Q: How can a nanobody grip a sheet where greasy leucines lie among charged arginines and glutamates? That is the problem posed by this site on a DUF3168 domain-containing protein from Pseudomonadota.

The target is MSAERSFHAALLAGLRAGLGAQVNAIVQGPSATAAAPYVELGELLAGDWSTKDAAGRELRSLVLIRDGSDVPDRAQALGDAAEAALSSLGPALGDWRLVSLVLIRRRLVRERPGWLVLLEHRARLLAG

The starting nanobody is QVQLVETGGGLVQAGGSLRLSCAASGNTSGIFIMGWYRQAPGKQRELVAAIFGDGYTMYADSVQGRFTISRDNAKNAVYLQMNSLTPEDTAVYFCNAYAYVGGSPYIGEAYWGQGTQVTVSS

Structure prediction before any mutation:
């Protein structure tokens, strides 16, 4: 399985384990889900991060957390839970080892109605 | 306030290409993400591609390798080059931007264009 697919699967599994009871859906790809609160995964951007001795990939991910409340408190709490869930990923992801997973940026956006928390992460994986 | 105008939609045969354009106007200096969402009939709006202020790009799994987002900072515009189109790509495509406006450096606002129809025939 590719690094991208392995990481994406781990991301979904981690979010479902950490947030599944608190949200109506956690979705990926072209099928968006209906009712807030929900979590959507954006596409992974991939680049080569190979060392001399091992194949490597660098991935950027976007996690979108949407909540329908008129105050941001639940969206922010879900953002905290998502960060915690992602911090526990790895290190073994099938044929890949998660070397690092770093939160690049967290943003809060007012969407009227509701709130969006954006989590941008960078992952680095090596084969083996 | 940010205003977004999409152009470039239309009808194309499967395997064809289209290039969407989105021009931003208004208080554009606070934009930190621009992107494209799409909504097919009976489905929720979904992320297609995004480009960040630092130039990183993101794509939905379903479009990876076929679509390319790019930005012209001088024109405050983003583009979506769509290649190898299939009927599953048929949707209204919306440009969006997330921006800090109104004096708050901590809370962004979402802005949406009116959408442009893309129809891919078999």
């Amino acid at each position: 399985m590719s690094a991208e697919r392995s990481f994406h699967a781990a991301l979904l599994a981690g979010l479902r384990a950490g947030l599944g009871a608190q949200v109506n859906a956690i979705v990926q790809g072209p099928s968006a889900t209906a009712a807030a609160p929900y979590v959507e995964l954006g596409e992974l951007l991939a680049g080569d991060w190979s060392t001399k001795d091992a194949a490597g990939r660098e991935l950027r991910s976007l996690v979108l957390i949407r909540d329908g409340s008129d105050v941001p408190d639940r969206a922010q709490a879900l953002g905290d839970a998502a960060e915690a869930a992602l911090s526990s990923l790895g290190p073994a992801l099938g044929d890949w080892r998660l070397v690092s997973l770093v939160l690049i940026r967290r943003r809060l956006v007012r969407e009227r109605p509701g709130w969006l928390v954006l989590l941008e992460h960078r992952a680095r994986l090596l084969a083996g | 306030q940010v205003q977004l105008v999409e152009t470039g939609g239309g009808l194309v045969q499967a395997g064809g290409s289209l290039r969407l354009s989105c021009a931003a106007s208004g208080n554009t200096s606070g934009i930190f993400i621009m992107g494209w969402y799409r909504q097919a009939p009976g489905k929720q709006r979904e992320l297609v591609a995004a480009i960040f202020g630092d130039g990183y790009t993101m794509y939905a799994d379903s479009v990876q390798g076929r679509f390319t987002i790019s930005r012209d900072n001088a024109k405050n515009a983003v583009y979506l080059q769509m290649n190898s189109l299939t009927p599953e790509d048929t949707a209204v495509y919306f440009c969006n931007a997330y921006a800090y406006v109104g004096g708050s450096p901590y809370i962004g606002e979402a802005y949406w264009g009116q959408g442009t129809q893309v129809t891919v025939s078999s």

A: It must cover hydrophobic surface without stranding charges away from water. All structures and binding effects here are computed, not measured. Numbering is sequential along each chain, not an antibody scheme, and each step is compared with the template, the best design so far.

Q: What does G108A in the binder's CDR3 do?

A: It ranks far worse. Binder G108 forms backbone hydrogen bonds with target L108 and R110, and the alanine variant cannot be placed reliably. That pairing may need glycine's small size or unusual backbone angles.

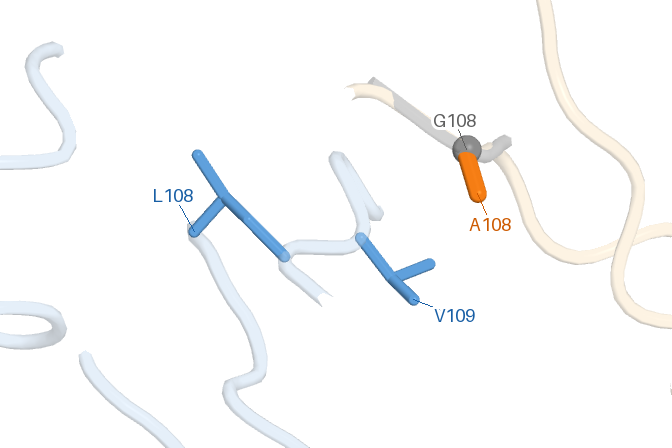
G108A beside target L108 and V109, with the old side chain gray, the new one orange and target residues blue. The close-ups each come from a single predicted structure, whose polar contacts are dashed; the discussion ignores those that don't recur across predictions.

Q: And G108A with Y98I in CDR3 and M58G in CDR2?

A: Predicted binding is much weaker. In the template, binder M58 rests against target L45, S61 and L62, and binder Y98 against target V109 and L116. No dependable arrangement emerges for the variant, and G108A alone could account for that.

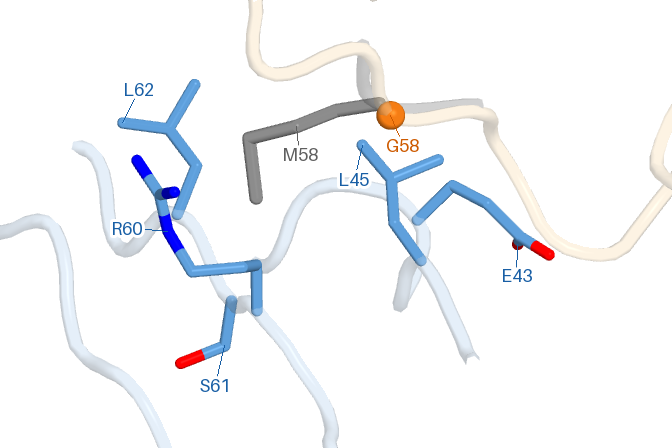
M58G laid onto the template's pose, with target E43, L45, R60, S61 and L62.

Q: What about G53S in CDR2?

A: It is predicted to destabilize the complex greatly. Binder G53 has no steady target contact and the variant's placement is uncertain, so contacts don't explain this. The loop's shape may depend on glycine.

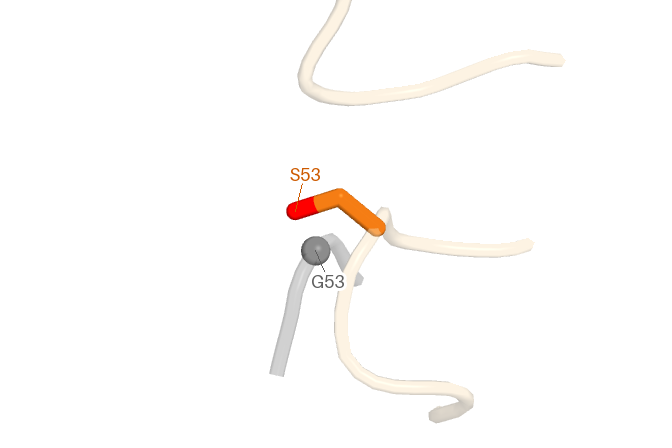
G53S, with no target residue near enough to draw.

Q: How does Y56R, also in CDR2, fare?

A: It ranks worse. Binder Y56 lies against target R60, where another arginine might be repelled, though the variant has no trustworthy pose to confirm this.

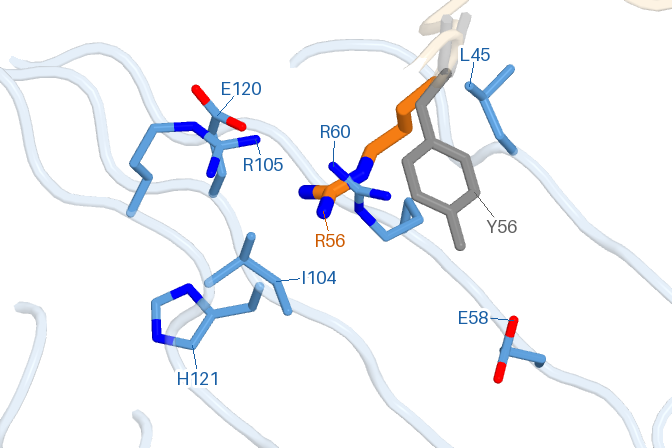
Y56R laid onto the template's pose, near target residues including E58, R60 and R105.

Q: What happens with M58G plus Y100D and P105S in CDR3?

A: This step ranks far better and becomes the template. Binder Y100 only grazed target R107, whereas D100 forms a salt bridge with it. Binder S105 adds a backbone hydrogen bond to that arginine, where proline had no steady contact. Binder G58 gives up methionine's packing and just brushes target L44, L45 and A46.

The pose shifts, bringing binder F32 onto target R105 and L118, and binder L47 onto target L44. Binder D61 escapes the like charge of target E43, although binder Y37 and Y98 lose target R66 and V109, respectively. No single substitution can take the credit.

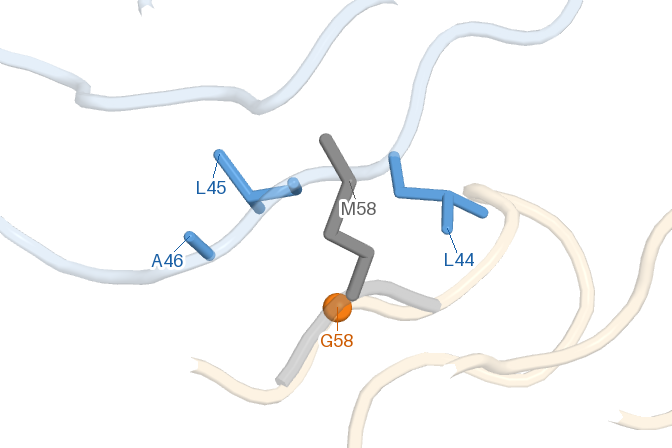
M58G, with the old binder laid onto the new pose beside target L44, L45 and A46.

Q: On this template, what does G108N do?

A: It is expected to reduce affinity sharply. Binder G108 still pairs with the backbone of target L108 and R110, and asparagine leaves no convincing docking. A polar side chain seems no more welcome than a methyl.

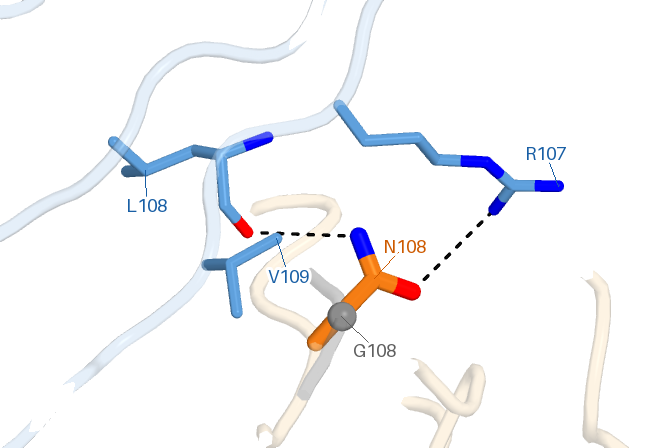
G108N beside target R107, L108 and V109.

Q: What about F52L, D54E and Y56I together in CDR2?

A: The trio ranks far worse. Binder F52 pressed against target L44, R60 and E120, while leucine only skims R60, L62 and E120. Binder E54 keeps aspartate's salt bridge with target R60, and binder I56 retains R60 but trades target E58 for L45. The pose shifts, undoing the packing recently gained by binder F32 and L47. Flat rings may cover this patch better than branched chains.

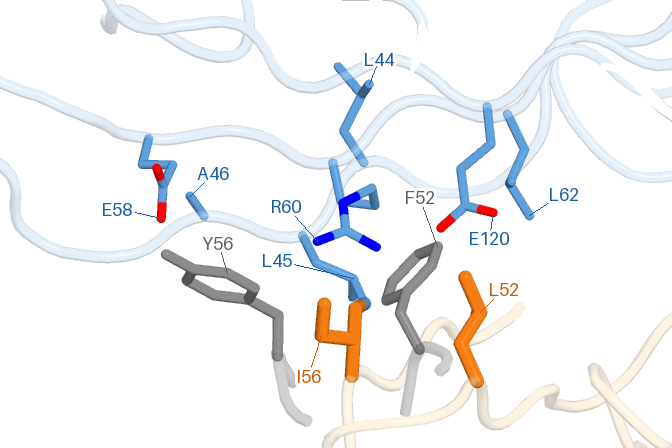
F52L and Y56I among target residues including L44, L45, R60 and E120.

Q: And A50L and D54L in CDR2, with Y98R?

A: Much weaker binding is predicted, with no reliable pose. Binder A50 lightly touched target L44, D54 paired with target R60, and Y98 covered target L118. Removing a salt bridge and putting charge beside a leucine could both cost.

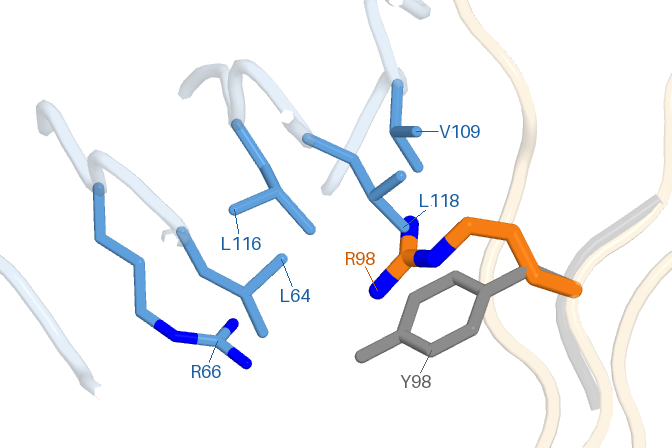
Y98R laid onto the template's pose, with target L64, R66, V109, L116 and L118.

Q: How do D100F, S105G and I107D in CDR3 fare?

A: They are predicted to destabilize the complex substantially. Binder F100 touches target R107 without a salt bridge, and G105 loses serine's backbone bond to it. Binder D107 replaces isoleucine's packing against target L108 with hydrogen bonds to its backbone, and contacts target R107. In the shifted pose, new CDR3 contacts apparently fail to offset these losses and reduced packing by binder F32 and L47.

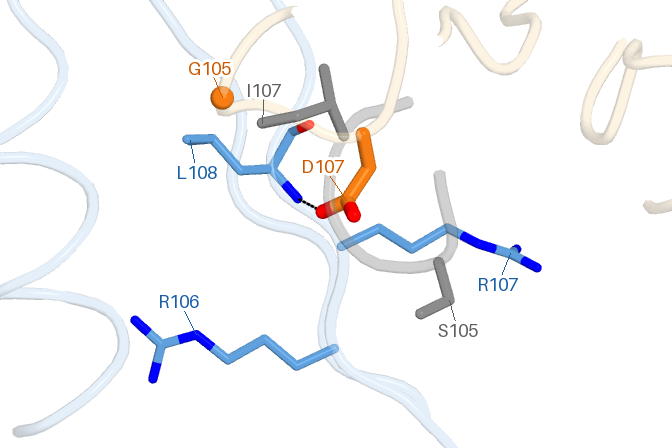
I107D and S105G beside target R106, R107 and L108.

Q: What does D100I do alone?

A: It ranks far worse. Isoleucine lies against target R107 but cannot balance its charge. Binder S105 also loses its bond to R107, and binder I107 leaves target L108. New packing on target L116 and L118 doesn't compensate, suggesting that the carboxylate anchors this loop.

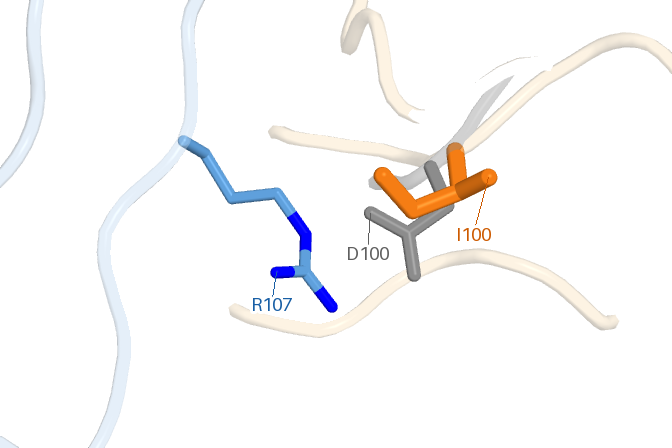
D100I beside target R107.

Q: What about D54R and T57M in CDR2, with G108W?

A: Expected affinity falls steeply, and the variant has no credible placement. Binder R54 puts positive charge where aspartate paired with target R60, and tryptophan may obstruct the backbone pairing of binder G108. Binder T57 only grazed target L45 and A46. The effects cannot be separated.

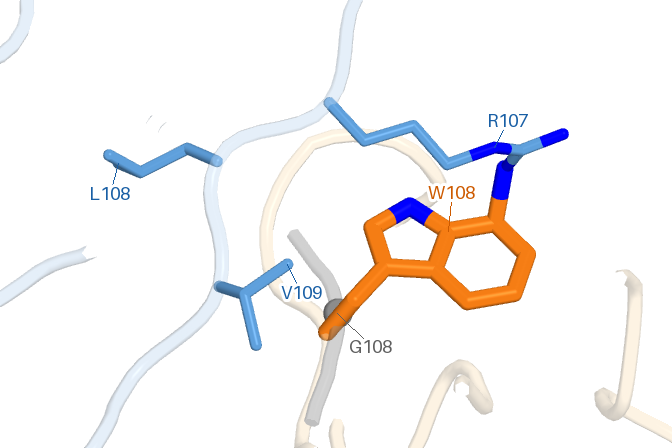
G108W beside target R107, L108 and V109.

Q: And G108I by itself?

A: Predicted binding is far weaker. The pose is unresolved, but a branched side chain plausibly prevents the close backbone approach that glycine makes to target L108 and R110.

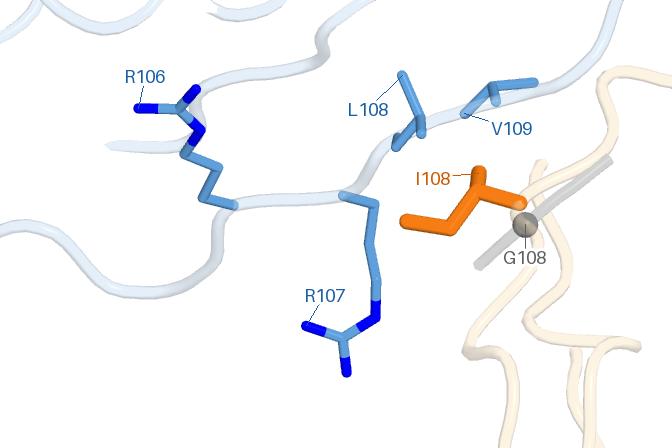
G108I laid onto the template's pose, with target R106, R107, L108 and V109.

Q: What follows from F52L with S105D and Y106D in CDR3?

A: This step ranks far worse. Binder L52 keeps target L44 and R60 but loses E120, and binder D105 loses the bond to target R107. Binder D106 retains backbone pairing with target L108, without tyrosine's packing there or its hydrogen bond to target Q76. Contacts with target L44 and L45 also lapse elsewhere. A new salt bridge from binder E109 to target R110 seems insufficient to offset all this.

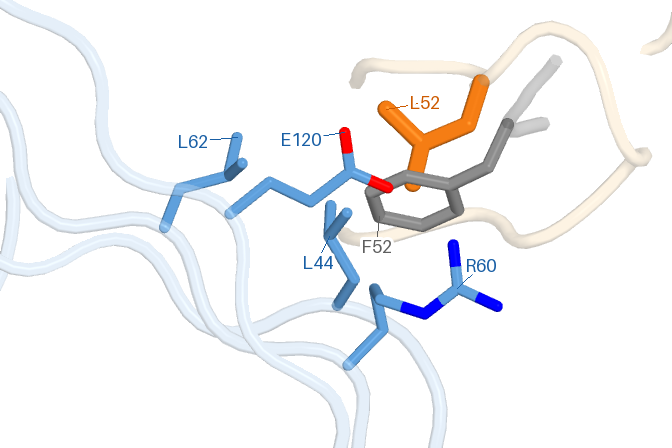
F52L beside target L44, R60, L62 and E120.

Q: How does Y59I in CDR2 fare?

A: It is expected to enhance affinity and becomes the template. Both residues pair with target L45 through the backbone, so that bond doesn't explain the gain. Elsewhere, binder I33 and Y98 now reach target L118 and V109, respectively, and binder D61 hydrogen-bonds to target S2. Isoleucine favors strands and may subtly improve the seating.

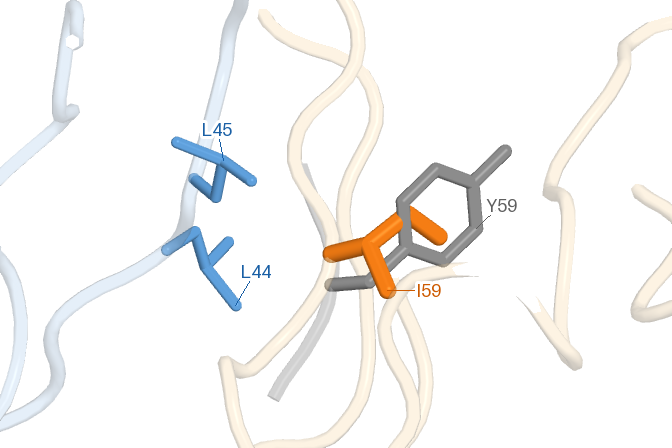
Y59I beside target L44 and L45.

Q: What about F32Y in CDR1, with A50F and D54L?

A: Together they are predicted to destabilize the complex severely, leaving its geometry uncertain. Binder F32 nestled against target R105, R107 and L118. An added hydroxyl there, extra bulk near target L44 or the lost salt bridge to target R60 could each be responsible.

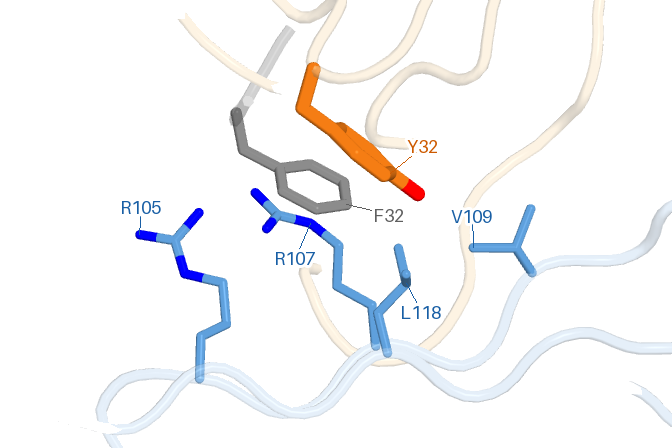
F32Y beside target R105, R107, V109 and L118.

Q: Which design ranks best overall?

A: The one carrying M58G, Y59I, Y100D and P105S. It ranks far better than the start, with a confidently predicted interface.

Its sequence is QVQLVETGGGLVQAGGSLRLSCAASGNTSGIFIMGWYRQAPGKQRELVAAIFGDGYTGIADSVQGRFTISRDNAKNAVYLQMNSLTPEDTAVYFCNAYADVGGSSYIGEAYWGQGTQVTVSS

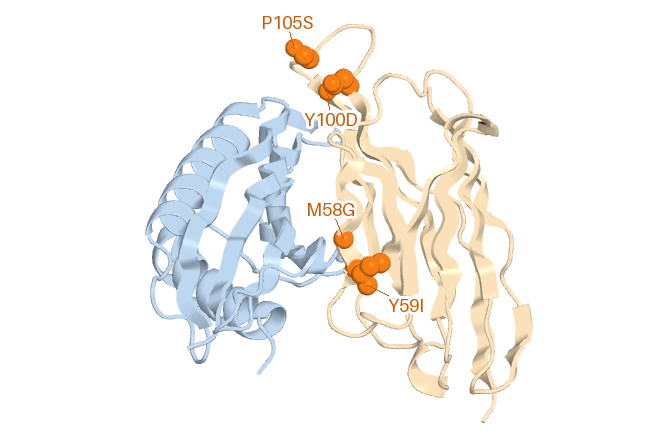
The final complex, with the target pale blue, the binder pale orange and side chains differing from the start as orange spheres.

Q: So what does this target want from a binder?

A: The predictions favor glycine at binder position 108, pairing with the backbone of target L108 and R110, and isoleucine at 59, pairing with target L45. They favor aspartate at binder 100 facing target R107, and probably an acid at 54 facing target R60. Binder aromatics F32, F52, Y56 and Y98 cover the sheet's leucines and arginine stems, though their support comes mostly from combined substitutions, as does that for G58 and S105. The predictions disfavor side chains at binder 108, serine at 53, hydrophobic residues at 100 and positive charge near target R60.